# Designing a minibinder against a DUF2750 domain-containing protein

The target is a bacterial DUF2750 domain-containing protein.

Target sequence: MDKGFESSPEFKAMIKKSARDRYIYSVKRIADWEEAWSLKLNDGFVTTSDKEGNLSMPIWPFKEYAMKCIGDEWEDCKTQKIHLNTLLEEILTNLSEEGTYVVVFKVPEDPEFARVSADDFKNNLLYECS

Starting binder sequence: QPLERNFNGPMFSGDKGPVTLIYRDDEGRRQRVELSPEEARELIREWKRFARANPEGTFAEFYRQWRAARR

Here is the predicted structure of the unmutated complex.
Amino acid sequence: MDKGFESSPEFKAMIKKSARDRYIYSVKRIADWEEAWSLKLNDGFVTTSDKEGNLSMPIWPFKEYAMKCIGDEWEDCKTQKIHLNTLLEEILTNLSEEGTYVVVFKVPEDPEFARVSADDFKNNLLYECS
Amino acid sequence: QPLERNFNGPMFSGDKGPVTLIYRDDEGRRQRVELSPEEARELIREWKRFARANPEGTFAEFYRQWRAARR
């Protein structure tokens, strides 16, 4: 609970927003703060599969949102900060080459979440930075 | 239109070394398996093929068959 952000009106409002609104917010916040958050297990970034066998890497704009998802299947995971340059130049490029998607701002109470191609996510971030 | 409704499928962790696979078996128990990078790539490729051919199939069902074929 860094500096009470988890208790803030912003945090409480955003975890109840639609998947689309959480996506738009995430792109803007990641661009503004020049960082994003994901999960690691055993020093590797985590991906998970859907029912069709498509892999996705989870991404959040702030640590506290990612921390809400640690539990059950993700109990042993730890949050990991990703600098925007690393995200754009290395991680999203590698995900695109692998055909791995990005899941943005997943919340545990809502089964719906935004899933986008790594290329689309990268382009949206670049647009927001321009 | 269709956002992903189920995020509770198998989890993979690892880039250049051993890959950790976590999944739920037929009894709902969390299982952890260490795979080589090559095994993980093969497993993921075959899981995708199985999942698309068997919309009602589960990862546990797939993994049981996959493991049996390698005994």

All structures and binding changes described here are computational predictions, not experimental observations.

Step 1. The starting binder receives S13T/R24P/I44V, and computed binding goes down. In the binder's second strand, S13 hydrogen-bonds to the backbone of target L41 and G44. Threonine adds packing against target G44 and V46 but loses the bond to G44. Proline at binder position 24 gives up a glancing contact with target E73 and may disturb the third strand, since it lacks a backbone NH. In the helix, V44 meets target L55 as isoleucine does. The starting sequence remains the working design.

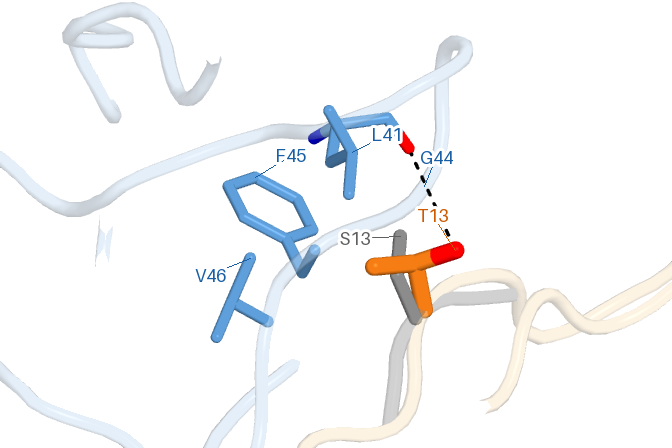
S13T beside target L41, G44, F45 and V46, with the old side chain gray, the new one orange and target residues blue. Here and below, any dashes link polar atoms that lie close in one sampled model; the description keeps to bonds found in a majority of the models.

Step 2. E4S/K16R is predicted to improve binding. In the binder's first strand, E4 forms a salt bridge with target R115 but lies near the similarly charged D50. Serine gives up both interactions and gains a backbone hydrogen bond with target F113. Nearby, binder N6 gains hydrogen bonds to target K106 and P111, while binder F7 loses some packing. Neither lysine nor arginine at loop position 16 makes a lasting contact here, so better backbone pairing is a plausible explanation. Both replacements are kept.

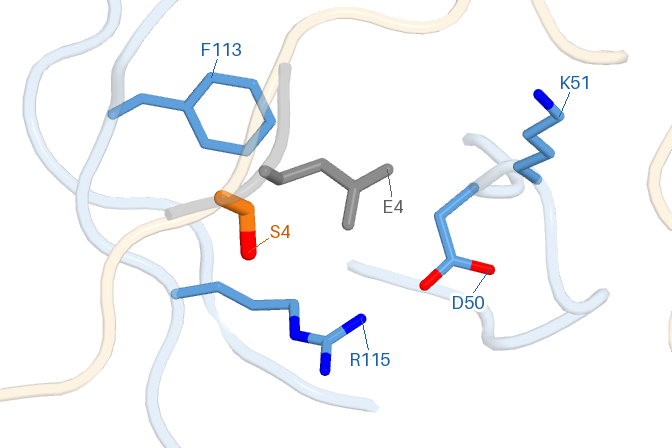
E4S with target D50, K51, F113 and R115.

Step 3. With Q1M/P2S/P18N, the design is expected to be a stronger binder. At the binder's N-terminus, glutamine rests against target Y23 and V116, whereas methionine lies against R20, Y23 and A114. Its flexible, nonpolar side chain may suit that aromatic and aliphatic surface better. Binder S2 preserves proline's backbone hydrogen bond with target R115, and position 18 in the third strand stays out of the interface. All three replacements enter the working design.

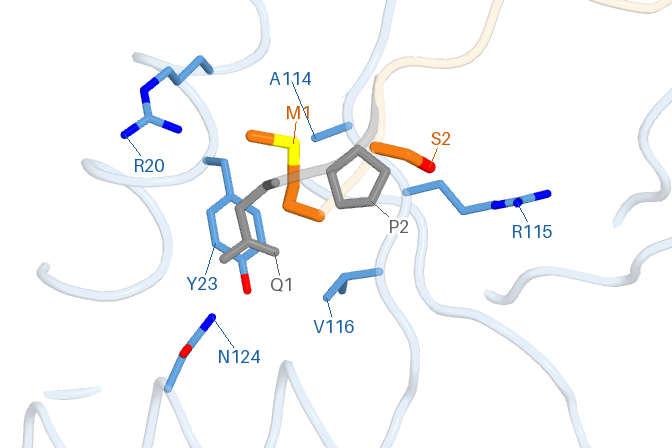
Q1M/P2S near target R20, Y23, A114, R115 and V116.

Step 4. S4E/N6M/M11L sends computed binding sharply down. In the binder's second strand, M11 nestles among target V46, T48, W74 and C77. Leucine, shorter and branched, loses C77 and touches E73 instead, which suggests a poorer fit to this pocket. Binder M6 retains the backbone bond to target P111 but loses asparagine's bond to K106, while binder E4 regains the salt bridge with target R115. Their separate effects are unknown, and none of the replacements is kept.

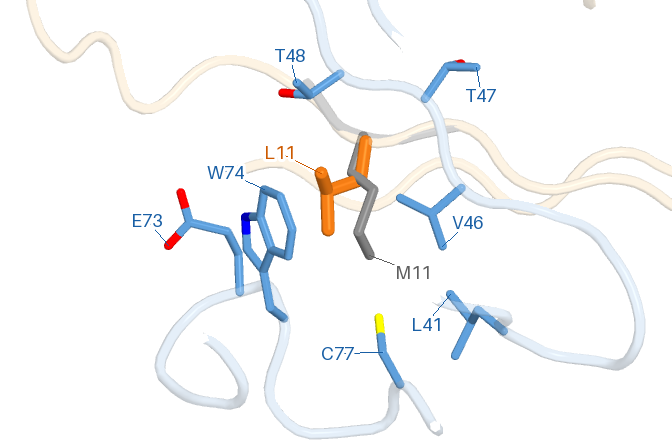
M11L among target V46, T48, E73, W74 and C77.

Step 5. The S4D/F7G variant is inferior by the score. Binder F7, in the loop after the first strand, leans on target D50 and K51. Glycine removes that packing and probably loosens the loop. Aspartate at binder position 4 keeps the backbone bond to target F113 and adds a salt bridge with R115, but brings negative charge close to D50. Either replacement could be responsible, and the working design stands.

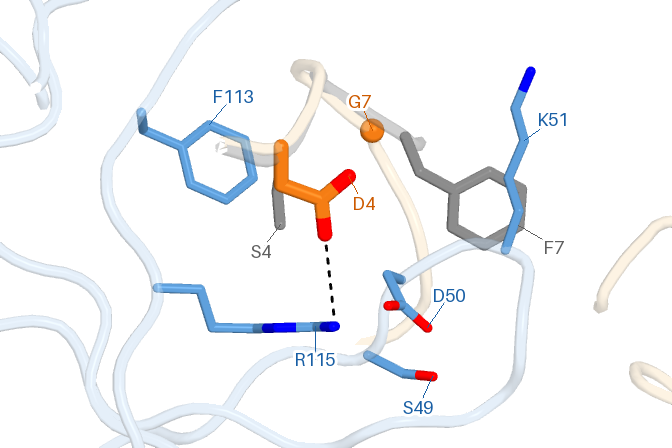
S4D/F7G with target S49, D50, K51, F113 and R115.

Step 6. R5F/N8F is predicted to impair binding severely. In the binder's first strand, R5 only grazes the target, while phenylalanine packs against target P111 and E112. Binder loop position 8 goes from no stable contact to marginal ones. Between them, N6 loses its bond to target K106 and its packing on P111. Two added rings may be poorly accommodated in this polar region, especially at the cost of a positive charge near acidic target residues. Both are discarded.

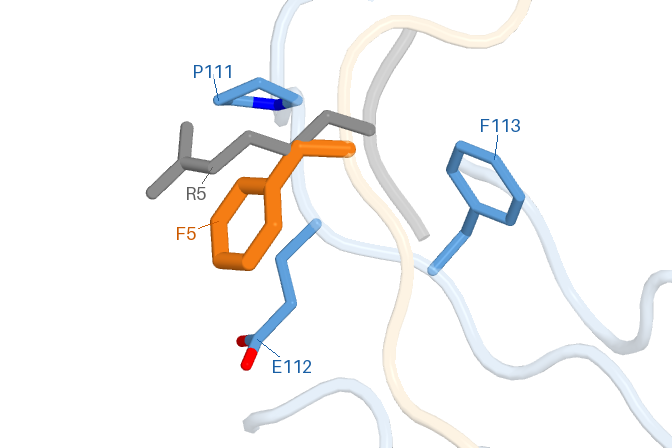
R5F next to target P111, E112 and F113.

Step 7. For R5F/M11T, computed binding again goes far down. Binder F5 now lies against target E112. Threonine at binder position 11 keeps contact with target V46 and W74, even hydrogen-bonding to the latter, but no longer reaches T48 or C77. As with leucine, a shorter side chain seems to fill methionine's pocket poorly. R5F could also account for much of the loss, however. The working design is unchanged.

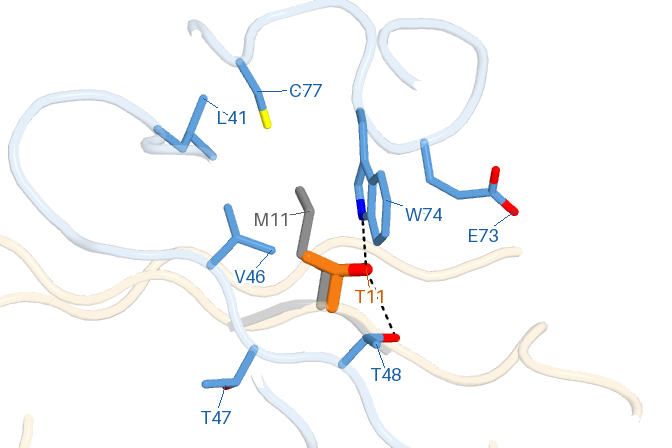
M11T among target V46, T48, W74 and C77.

Step 8. The design carrying F12M/R52S is expected to be a much weaker binder. In the second strand, binder F12 pairs its backbone with target T47 and lays its ring on L55. Methionine preserves the pairing but loses the hydrophobic contact. In the binder's helix, serine drops the hydrogen bond that R52 makes to target N54. The result suggests that side-chain contacts matter here even when the backbone stays paired. Neither replacement is retained.

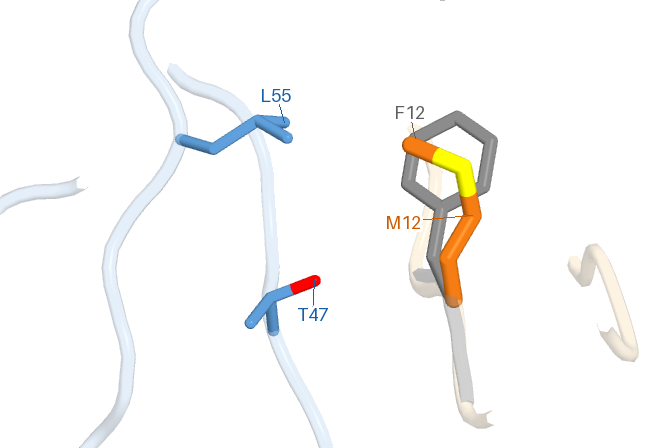
F12M with target T47 and L55.

Step 9. S2K/S13G/D15M is predicted to impair binding. Without its hydroxyl, binder position 13 loses the hydrogen bonds to the backbone of target L41 and G44, and glycine may also make the second strand less stable. Binder K2 keeps the backbone bond to target R115, and binder M15 only brushes target T47. The loss of serine is the likeliest cause, although the bond from binder R52 to target N54 also disappears. The variant is set aside.

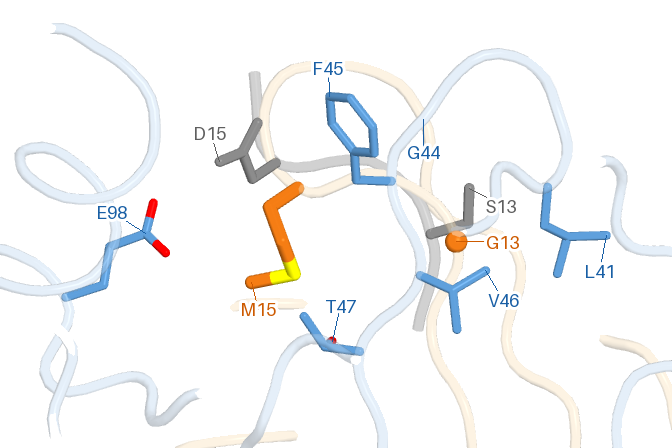
S13G/D15M near target L41, G44, F45 and T47.

Step 10. L3F/P10L/F12W proves far inferior by the score. The variant cannot be placed reliably on the target, so only the old contacts offer clues. Binder L3 rests on target E112, while binder P10 and F12 make backbone hydrogen bonds with target S49 and T47, respectively. Enlarging all three side chains and removing proline's constraint on the loop may disrupt this close fit. The working design stays as it is.

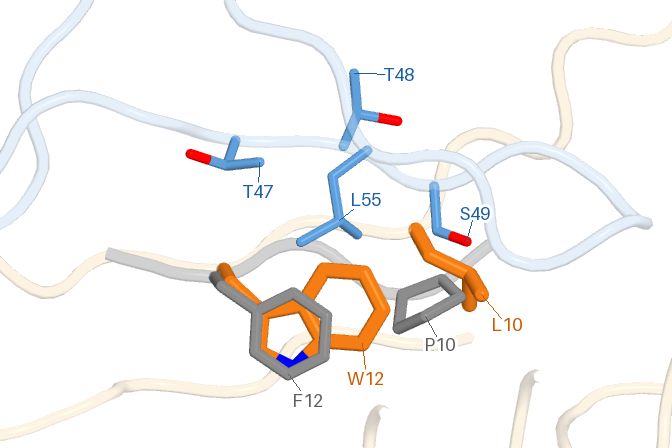
P10L/F12W with target T47, T48, S49 and L55.

Step 11. With M1D/R5Y/T20M, computed binding goes steeply down. Again, no trustworthy model of the complex emerges. Aspartate puts a short, charged group where binder M1 packs against target R20, Y23 and A114, and tyrosine brings another ring to binder position 5. In the third strand, methionine replaces a compact, strand-favoring threonine that touches target L41. Any of these could contribute, and none is carried forward.

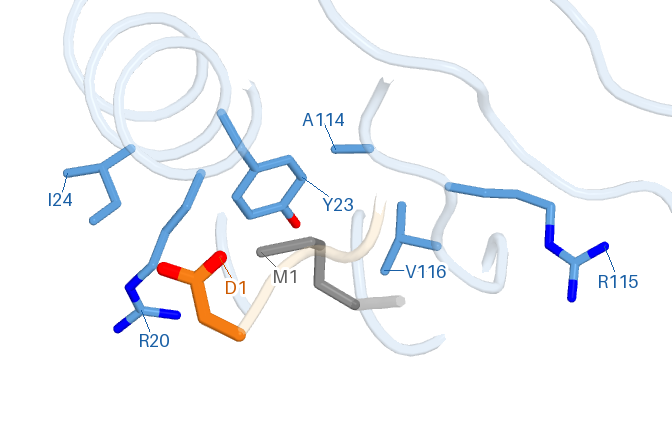
M1D, with the variant overlaid on the earlier design's pose, near target R20, Y23, A114 and V116.

Step 12. S4E/G14L/D15A is superior by the score. Binder E4 now combines the salt bridge to target R115 with the backbone bond to F113, without the close approach to D50 seen at the start. In the binder's second strand, L14 skims target G44 and F45 much as glycine does. A15 removes a negative charge near target D43, which may ease repulsion. Binder M1, L3 and R5 also gain packing, though R52 loses its bond to target N54. Better charge matching plausibly helps, and all three replacements join the working design.

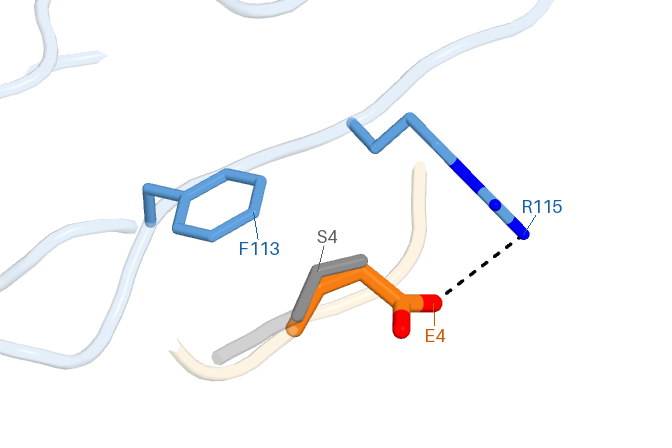
S4E beside target F113 and R115.

Step 13. F7L/R32K/A51V is expected to give a far weaker binder. Binder L7 trades the contact with target K51 for a broader patch that includes T48, V103, K106 and F113, while neighboring binder N6 loses its bonds to target K106 and P111. In the binder's fourth strand, K32 preserves the salt bridge with target D76, and in the helix V51 still touches target E52. These contacts do not clearly explain so large a drop. The replacements are rejected.

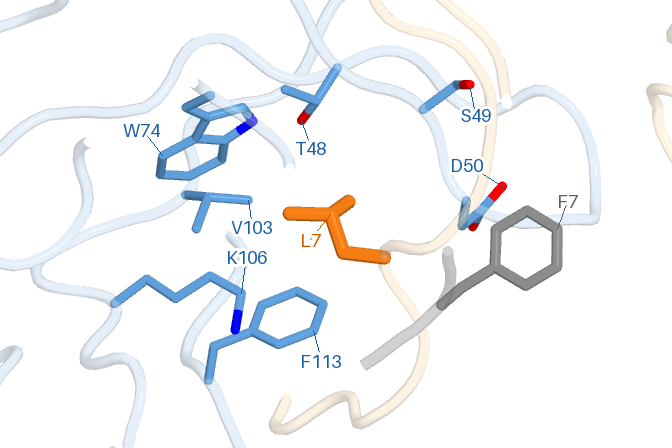
F7L with target T48, S49, D50, V103, K106 and F113.

Step 14. L3V/F7L/A51L leaves computed binding about the same. Binder L7 settles on much the same patch as in step 13, but N6 now keeps its backbone bond with target P111. Binder V3 and L51 preserve the existing packing, and R5 gains a salt bridge with target E112. Leucine at position 7 is therefore tolerable in this setting, hinting that the previous loss involves R32K, A51V or their combination with it. The working design is retained.

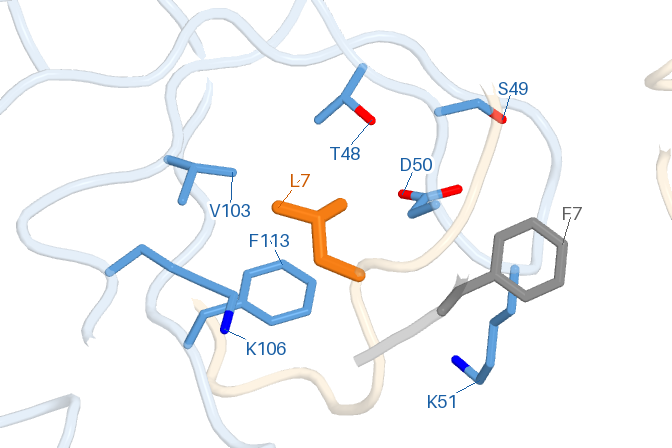
F7L with target T48, D50, K51, V103, K106 and F113.

Step 15. R5W/P10F is predicted to impair binding greatly. In the working design, R5 lies against target P111, and binder P10 both packs and pairs its backbone with target S49. The variant's position on the target is too uncertain to read new contacts. Bulky rings may crowd these sites, in line with the earlier losses involving positions 5 and 10, although neither replacement is tested alone. Both are dropped.

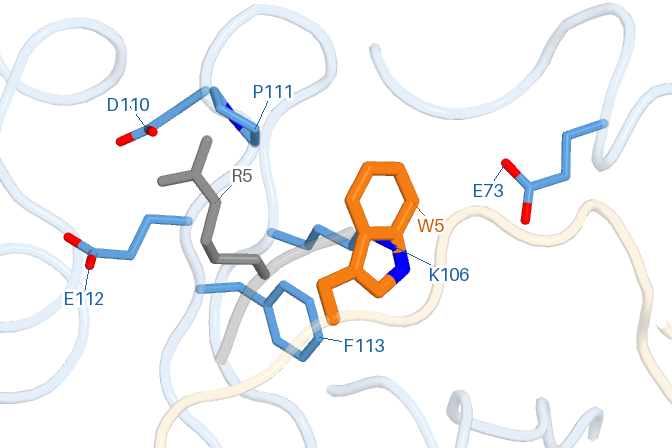
R5W, with the variant overlaid on the earlier design's pose, near target D110, P111, E112 and F113.

Step 16. G9A/R16E makes computed binding go down markedly. Binder R16, which has no lasting contact when first introduced, by now forms a salt bridge with target D43. Glutamate abolishes it and may be repelled by that aspartate. At binder loop position 9, alanine turns a light touch on target S49 into packing, but could restrict a backbone shape available to glycine. Charge reversal is the more visible explanation, and the working design keeps G9 and R16.

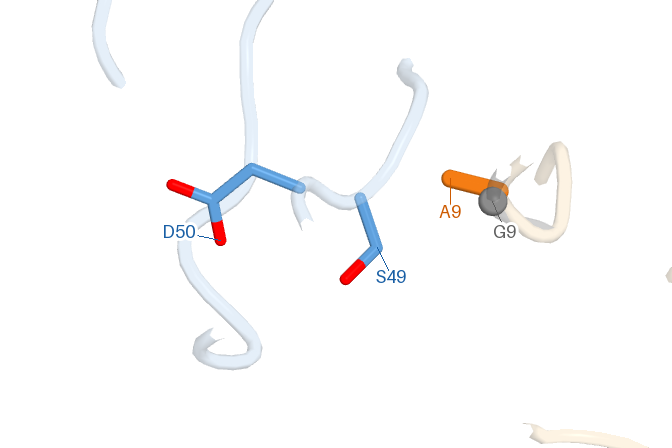
G9A beside target S49 and D50.

Step 17. With L14E/A51L, computed binding goes up. Binder E14 stays at the fringe of target G44 and F45, where a polar side chain may suit exposure to water. In the helix, L51 packs against target E52 as alanine does. Binder R16 gains packing on target D43, while binder I44 and W47 lose theirs on target L55 and G53. The contacts offer no clear reason for the gain. Both replacements pass into the working design.

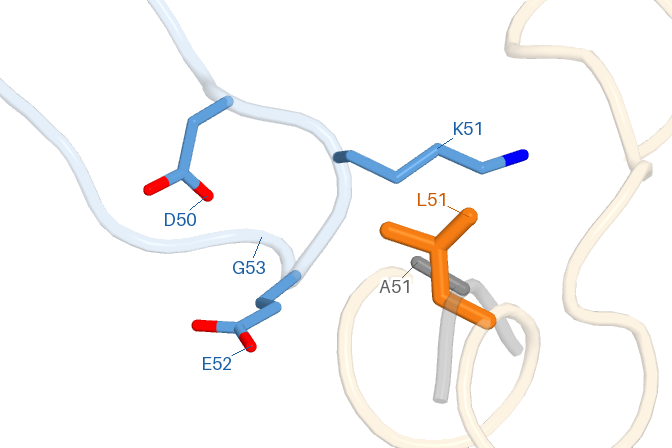
A51L near target D50, K51, E52 and G53.

Step 18. N6K/I44V is roughly level with the working design by the score. In the binder's loop, lysine loses asparagine's hydrogen bond to target K106 but keeps the backbone bond and packing with P111. In the helix, V44 packs against target L55, which isoleucine now only grazes. The effects may be small or may cancel, but the bond to target K106 appears dispensable here. Neither replacement is adopted.

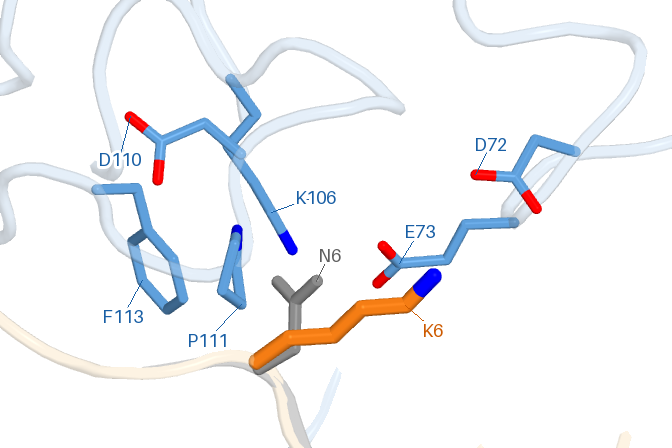
N6K with target K106, D110, P111 and F113.

The best design overall comes from step 17. It differs from the start by Q1M/P2S/G14E/D15A/K16R/A51L and is expected to be a much stronger binder, with a confidently modelled interface.

Final binder sequence: MSLERNFNGPMFSEARGNVTLIYRDDEGRRQRVELSPEEARELIREWKRFLRANPEGTFAEFYRQWRAARR

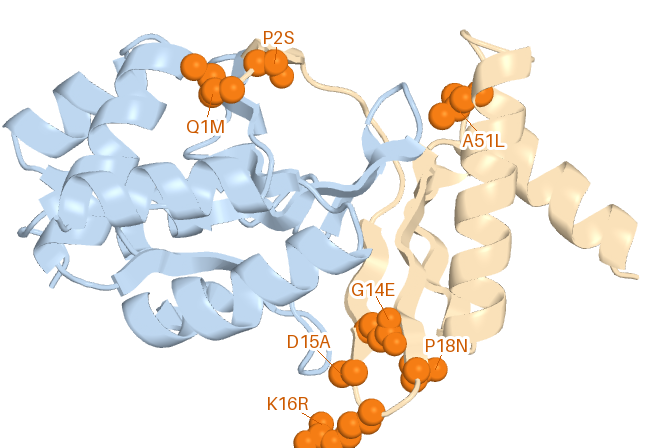
The final complex, with the target pale blue, the binder pale orange and side chains that differ from the start as orange spheres.

Against this target, the predictions favor backbone pairing along two stretches: binder positions 2, 4 and 6 with target R115, F113 and P111, and binder positions 10 and 12 with target S49 and T47. Around that framework, they favor methionine at binder position 1, a hydrophobic side chain at 7, glycine and proline at 9 and 10, methionine's reach at 11, phenylalanine at 12 and serine's small hydroxyl at 13. Complementary charges complete the interface, with binder E4 facing target R115, and binder R16, R24, R30 and R32 meeting the acidic target residues D43, D72, E75 and D76. Alanine at binder position 15 and leucine at 51 also fit.

The predictions disfavor aromatic rings at binder position 5, bulk at 10, shorter side chains at 11, glycine at 7 or 13, and negative charge at 1 or 16. Because every step combines replacements, these preferences remain inferences about the individual positions.